Nanobody variants against a bacterial XRE-family transcriptional regulator

The target, a bacterial transcriptional regulator of the XRE family: MEKKQANSIKWRFGKAIRRRRRELDLTQEQLAERAELHRSYLATIETGDRNPSLENIEKLAKALDISIADFFAQYNIESSDEA

The starting nanobody, numbered sequentially rather than by an antibody scheme: QVQLQESGGGLVQAGGSLRLSCAASGRTSRIYAMGWYRQAPGKEREFVATILLYVITDYADSVKGRFTISRDNAKNTVYLQMNSLKPEDTAVYYCAATNRILGLRGLRNPGGFDYWGQGTQVTVSS

Co-folded model of the target and the binder:
């Protein structure tokens, strides 16, 4: 279960969100505010416990100052090194 | 592929203000971030400010609260509003641009930028 979730797209997306957020020196609260999301919801996204909607993906990418396409291409979302 | 042209430099008394402009031309749609660096005689080129694709900005501690970076996408132009200028701000100011997706730490490093302007002199007299 944990091993499969660590390889899931939700997990890879959550890791990517946290990595980009930290690269921009943003807290979870700051990112949530910028993306117009609740902080607790963002926290579940970052842990891979939530499958965000397409609209929330767009909000997060804008708040992280990166296009959706570049975010998916540049932050290891499309592949798993553990596979 | 990207050409950068700075303008707005000059001589100003301490406490004064200047606004630098950097016009980008060429393949500007791929620009991820633009920024300003400065170099005083005998010193290494140092970070001043960056502006990312949408709204994120970053500043060197020495200029925080005095300098403001902004962008006019219609003109492909980035500005640096410099207020409360000090003699220590005297330097050649360079505009830079990059297509690389970097974080704030990477954008503070001149090596993160692929395109550079020719520089504009700012001199602050006491």

Every structure and binding outcome described here comes from computational prediction, not from measurement.

What happens when the starting nanobody takes Y32->H in its CDR1 loop and L104->Y in CDR3?

Result: Predicted affinity decreases. In the starting design, Y32 hydrogen-bonds to target R20 and the backbone of target D65. L104 lies against target L24 and D25 while its backbone bonds to that of target E23. The variant has no reliable modelled position, so neither change can be singled out.

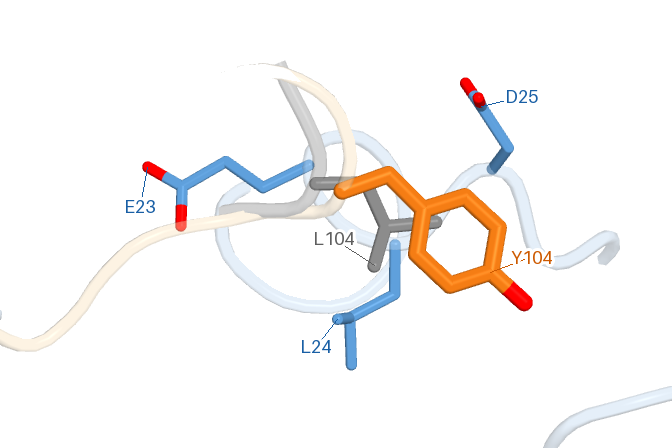
Binder change L104->Y beside target E23, L24 and D25, with the old side chain gray, the new one orange and target residues blue. These views use one predicted model apiece and draw its polar contacts as dashes; the text goes by what most predictions agree on, which may be fewer bonds.

What if L104->Y is paired with L102->I, also in CDR3?

Result: The pair is predicted to diminish binding greatly. Binder L102 normally hydrogen-bonds to target R20 through its backbone. Isoleucine branches closer to the backbone and might disturb that geometry, though the modelled complex is too uncertain to show it.

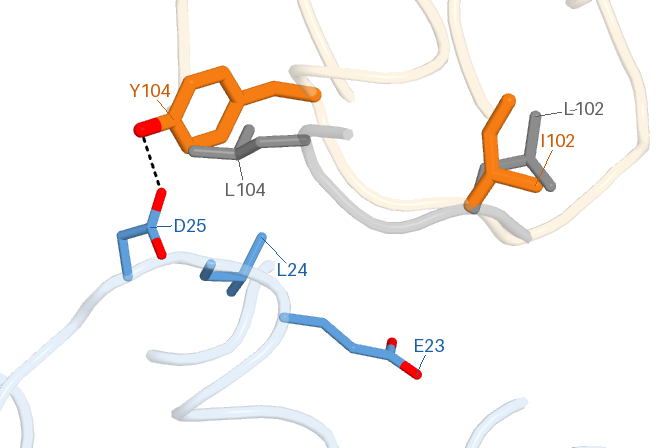
Binder changes L104->Y and L102->I with target E23, L24 and D25.

How does the binder fare with Y32->Q and L104->H?

Result: Predicted affinity decreases sharply, and no dependable binding arrangement emerges. Glutamine removes the ring at binder position 32, while histidine puts a polar ring where leucine touches target L24. Losing that nonpolar match is one plausible cost.

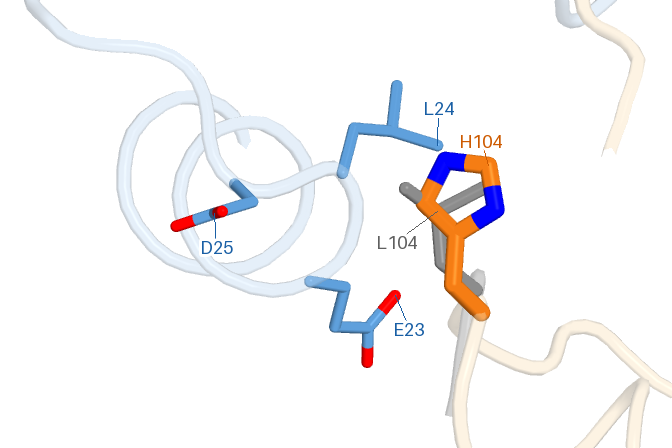
Binder change L104->H with target E23, L24 and D25.

What comes of combining Y54->F in CDR2 with L104->Y?

Result: This variant is predicted to diminish binding severely, and its placement is unresolved. Binder Y54 rests on target K62, D65 and I66, with a backbone hydrogen bond to D65. Phenylalanine removes only its hydroxyl. All three variants with tyrosine at 104 fall behind, which casts suspicion on that change without isolating it.

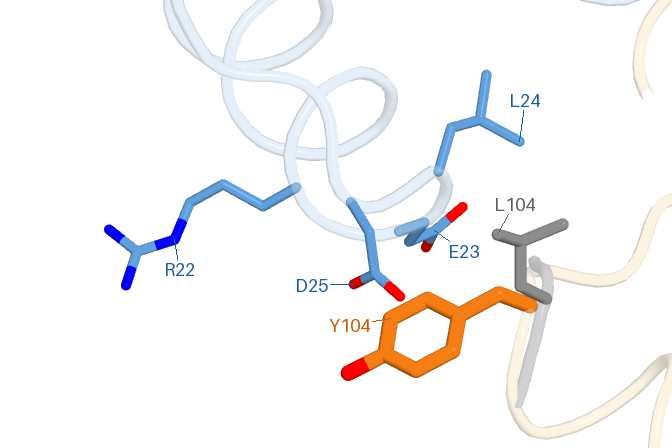
Binder change L104->Y, overlaid on the starting pose, with target R22, E23, L24 and D25.

What do the CDR3 changes I101->L and F113->M do?

Result: They are predicted to diminish binding. Binder I101 sits against target I66, D70 and Q74, whereas binder F113 has no consistent contact with the target. Both replacements remain hydrophobic, and without a trustworthy model of the complex, the contacts do not explain the loss.

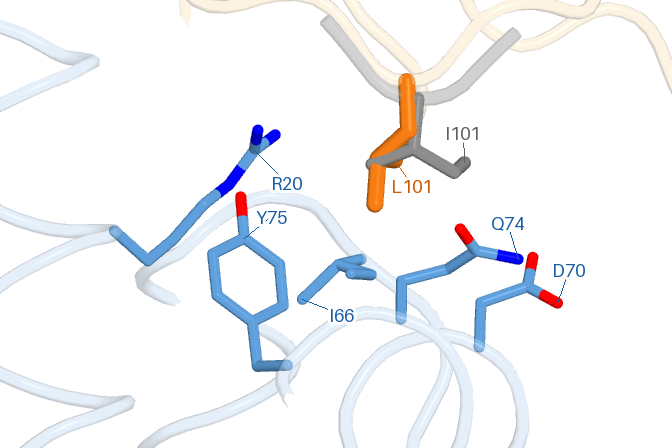
Binder change I101->L with target R20, I66, D70, Q74 and Y75.

And if I101->L comes with L52->G and V55->G in CDR2?

Result: Predicted affinity increases, and this variant becomes the current lead. Binder G52 only grazes target D65, which leucine rested on, while G55 keeps the backbone hydrogen bond to it. L101 holds on to target I66 and trades D70 and Q74 for R20 and Y75. Binder Y32 swaps its hydrogen bond to target R20 for one to D70 and gains packing on I66 and D70, while binder I56 loses its backbone bond to target D65. The flexible glycines may help CDR2 settle around D65, but the three changes share the credit.

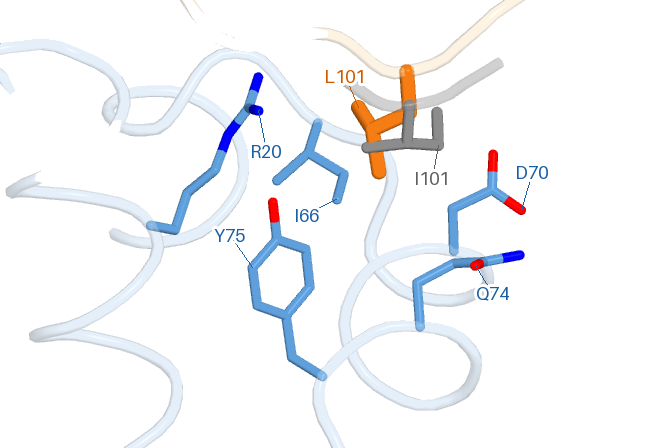
Binder change I101->L among target R20, I66, D70, Q74 and Y75.

How does the current lead respond to two arginines, Y54->R and G106->R?

Result: Predicted affinity decreases steeply, and the variant cannot be placed with confidence. Binder G106 in CDR3 has no regular target contact to lose. At 54, a positive charge replaces a ring lying against target K62 and I66, which may suit neither the lysine nor the nonpolar isoleucine.

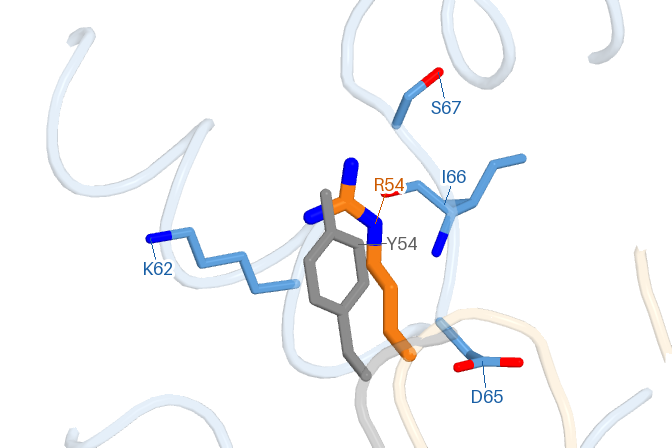
Binder change Y54->R with target K62, D65, I66 and S67.

What is the effect of G52->Y, L53->R and I56->W, all in CDR2?

Result: The trio is predicted to diminish binding. Binder Y52 presses on target D65, and R53 retains its backbone bond there. Where I56 touches target L24, L26, R34 and D65, tryptophan meets R34 and A63 and hydrogen-bonds to the K62 backbone. Binder G55 also loses its bond to target D65, suggesting that the added bulk displaces the loop.

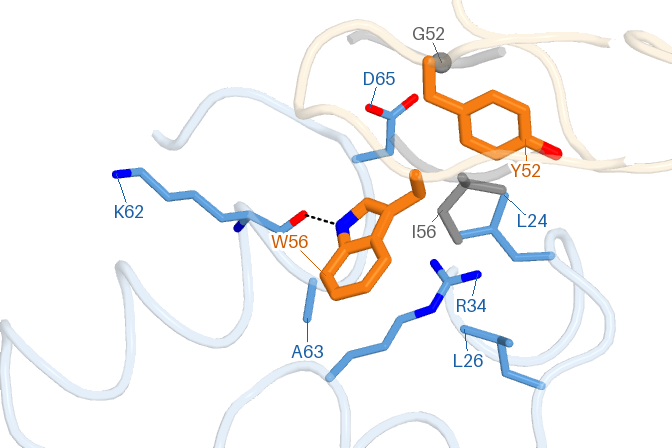
Binder changes I56->W and G52->Y with target L24, L26, R34, K62, A63 and D65.

What about exchanging isomers, with I56->L and L101->I?

Result: The exchange is predicted to boost binding, and both changes enter the current lead. Binder L56 keeps target L24, R34 and D65 but drops L26, and I101 keeps only target I66. Elsewhere, R30 in the binder's CDR1 gains a salt bridge to target D70. That charge pair may contribute, since the reduced packing does not explain the gain.

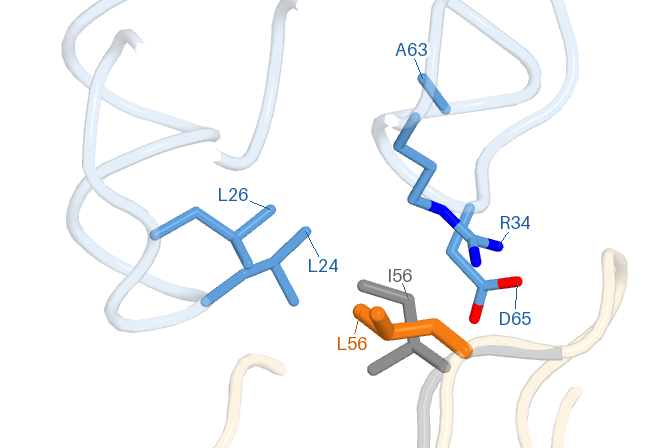
Binder change I56->L with target L24, L26, R34, A63 and D65.

Where do G52->P, Y54->F and I101->V take the design?

Result: A large decrease in predicted affinity follows, with no well-defined complex. Proline could stiffen CDR2 beside target D65, phenylalanine lacks the tyrosine hydroxyl, and valine offers less surface to target I66. Any of these could matter.

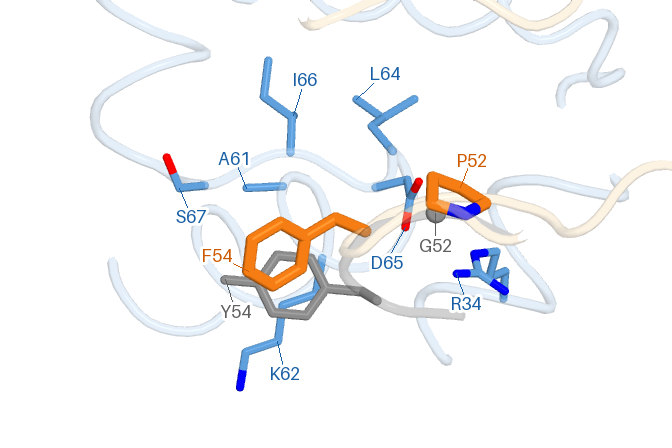
Binder changes Y54->F and G52->P, overlaid on the earlier pose, with target K62, D65, I66 and S67.

How do Y54->R and L104->V perform together?

Result: They are predicted to diminish binding greatly. Binder V104 preserves leucine's contacts with target E23 and L24. R54 still engages target D65 but gives up K62 and I66. The salt bridge from binder R30 also goes, as does the contact of binder L56 with target R34. The pattern points to the missing ring at 54 as the likelier cause.

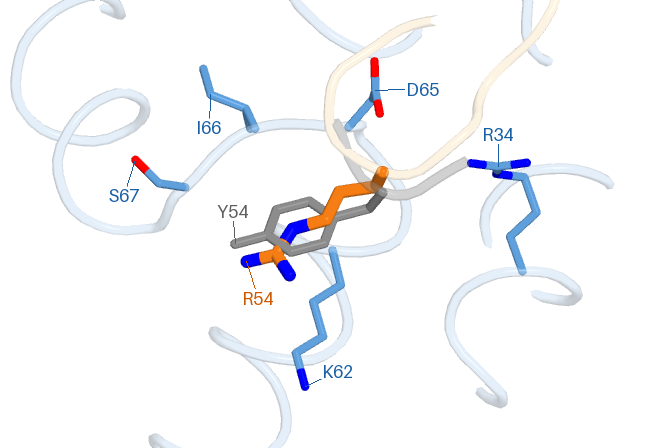
Binder change Y54->R with target R34, K62, D65, I66 and S67.

What if aromatic rings are introduced through L56->Y and G103->F?

Result: Predicted affinity decreases markedly. Binder L56 fits against target L24, R34 and D65, and G103 in CDR3 skims target R20, E23 and L24. Two large rings might crowd this surface, although the variant's own contacts cannot be read reliably.

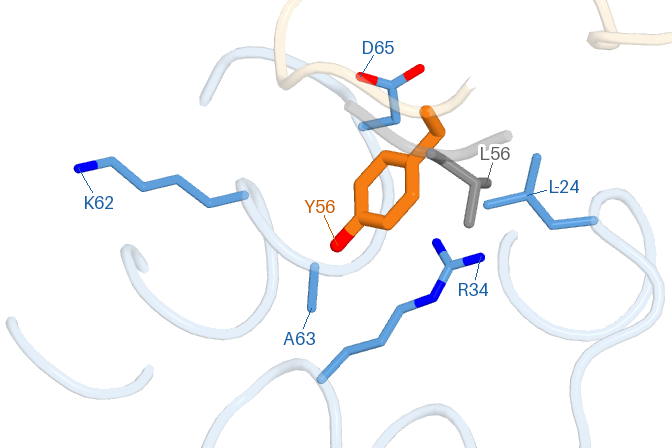
Binder change L56->Y with target L24, R34, K62, A63 and D65.

What does the combination of L53->R, Y54->H and L104->I yield?

Result: It is predicted to diminish binding. All three positions keep their contacts. Binder R53 adds packing on target I66 and a salt bridge to D70, H54 bonds to the backbone of target I66, and binder R105 pairs with target D25. Binder R30 loses its own bridge to D70, so R53 may merely replace it. The contacts leave the decline unexplained, a reminder that extra interactions need not improve a design.

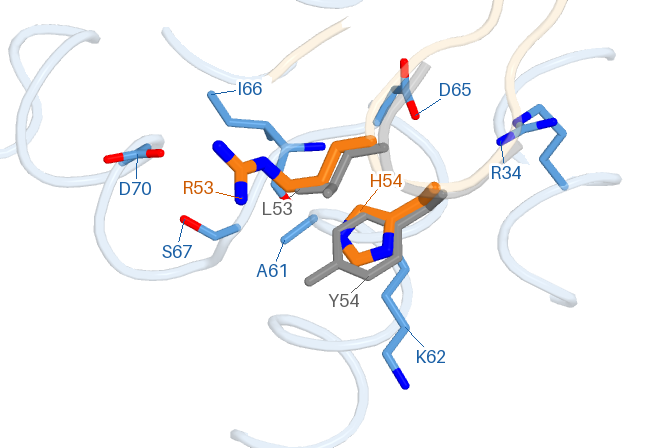
Binder changes Y54->H and L53->R with target K62, D65, I66 and D70.

How do Y54->A, L56->E and L102->Y affect the binder?

Result: Predicted affinity decreases heavily, leaving the binding geometry uncertain. Alanine strips away the ring that covers target K62 and I66, and glutamate brings a negative charge near target L24 and D65. Both look unfavorable, and tyrosine at 102 might also disturb the backbone bond to target R20.

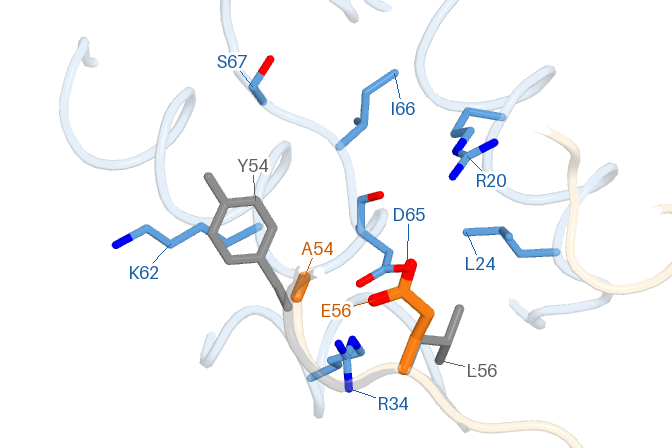
Binder changes Y54->A and L56->E, overlaid on the earlier pose, with target L24, R34, K62, D65 and I66.

What follows from R30->L and G55->S?

Result: Predicted affinity is essentially unchanged, and the current lead stays. Binder L30 cannot form the salt bridge to target D70, and S55 loses the backbone bond to target D65, only brushing it and R34. Binder Y32 gains a hydrogen bond to the backbone of target S67. Either this compensates or the lost interactions contribute little.

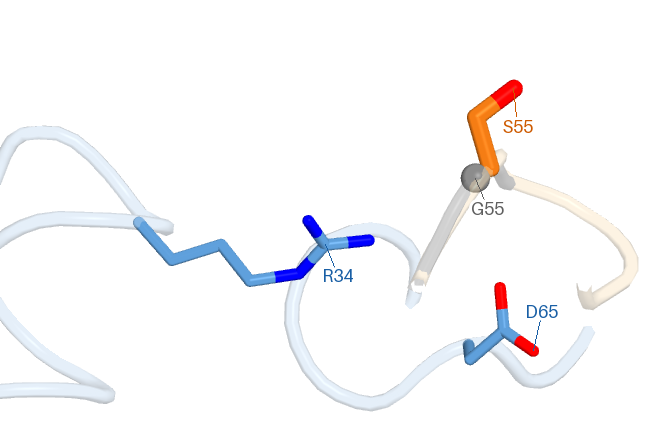
Binder change G55->S with target R34 and D65.

What happens with three added charges, G52->R, L53->R and G103->D?

Result: The set is predicted to diminish binding drastically, and no credible complex is found. Aspartate at binder position 103 could repel target E23, while adjacent arginines might crowd the loop at target D65 despite their complementary charge.

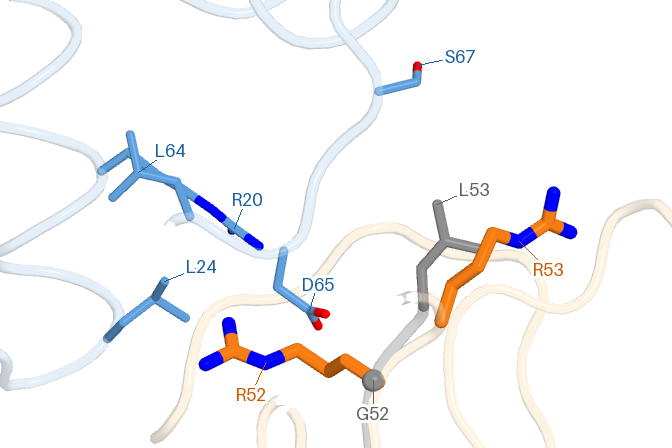
Binder changes L53->R and G52->R, overlaid on the earlier pose, with target R20, L24, D65 and S67.

How does a variant with Y32->N, L56->I and F113->M compare?

Result: Predicted affinity increases, and all three changes join the current lead. Binder N32 gives up tyrosine's hydrogen bonds to target R20 and D65, making only glancing contact with D65 and D70. I56 touches the same target residues as leucine, and M113 still has no lasting contact. Binder I101 gains packing on target Y75, while binder R30 loses its salt bridge. Better nonpolar packing may help, but no single change can claim the gain.

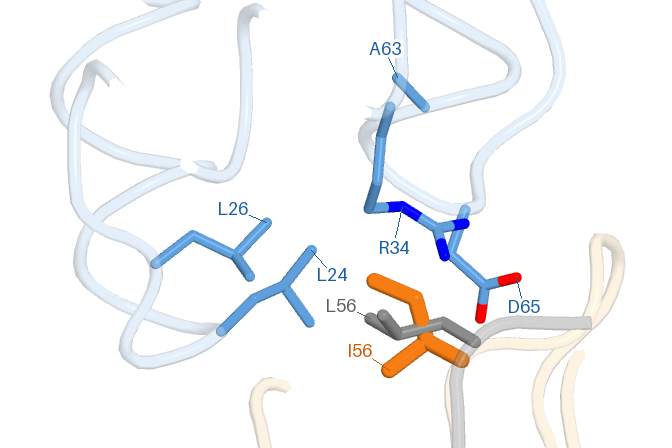
Binder change L56->I with target L24, L26, R34, A63 and D65.

What is the outcome of Y54->A, I56->H and L104->H?

Result: These changes are predicted to diminish binding strongly, and the nanobody has no clear position on the target. Alanine removes the ring on target K62 and I66, and histidines replace both aliphatic side chains that meet target L24. Lost hydrophobic contact is a likely explanation.

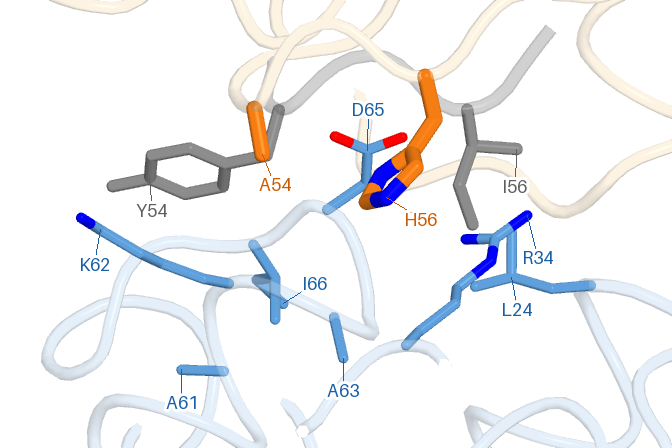
Binder changes I56->H and Y54->A with target L24, R34, K62, D65 and I66.

What if consecutive CDR3 residues change, as I101->L, L102->G and G103->S?

Result: Predicted affinity decreases by a wide margin. In the current lead, I101 lies on target I66, D70, Q74 and Y75, the L102 backbone bonds to target R20, and G103 passes lightly over target R20 and E23. Shifting the glycine may reshape this stretch, but the modelled complex is too doubtful to confirm it.

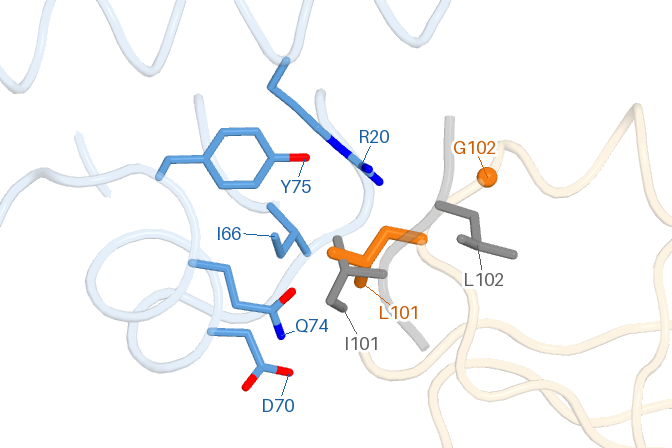
Binder changes I101->L and L102->G with target R20, I66, D70, Q74 and Y75.

The best design overall carries Y32->N, L52->G, V55->G and F113->M. Its interface is modelled with confidence, and its predicted affinity is far above that of the start. Its sequence is: QVQLQESGGGLVQAGGSLRLSCAASGRTSRINAMGWYRQAPGKEREFVATIGLYGITDYADSVKGRFTISRDNAKNTVYLQMNSLKPEDTAVYYCAATNRILGLRGLRNPGGMDYWGQGTQVTVSS

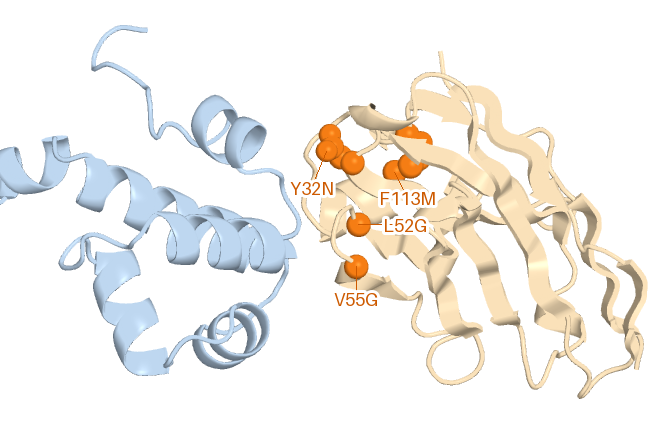
The whole final complex, with the target pale blue, the binder pale orange and side chains that differ from the start as orange spheres.

So what does this target want from a binder? The predictions favor backbone hydrogen bonds supported by hydrophobic packing. In CDR2, the backbones of L53, Y54 and G55 converge on target D65, with glycine at 52 and 55 in the best design. Tyrosine at 54 covers target K62 and I66, and isoleucine or leucine at 56 meets target L24 and R34. In CDR3, the favored set is isoleucine at 101 against target I66 and Y75, leucine at 102 with its backbone bonded to target R20, glycine at 103, and leucine at 104 beside target E23 and L24. The side-chain bonds of binder R30 and Y32 appear dispensable.

The predictions disfavor replacing binder Y54, L102, G103 or L104, placing rings or a negative charge at 56, and putting arginine at 53. Since every variant combines changes, these preferences describe patterns across variants rather than isolated effects.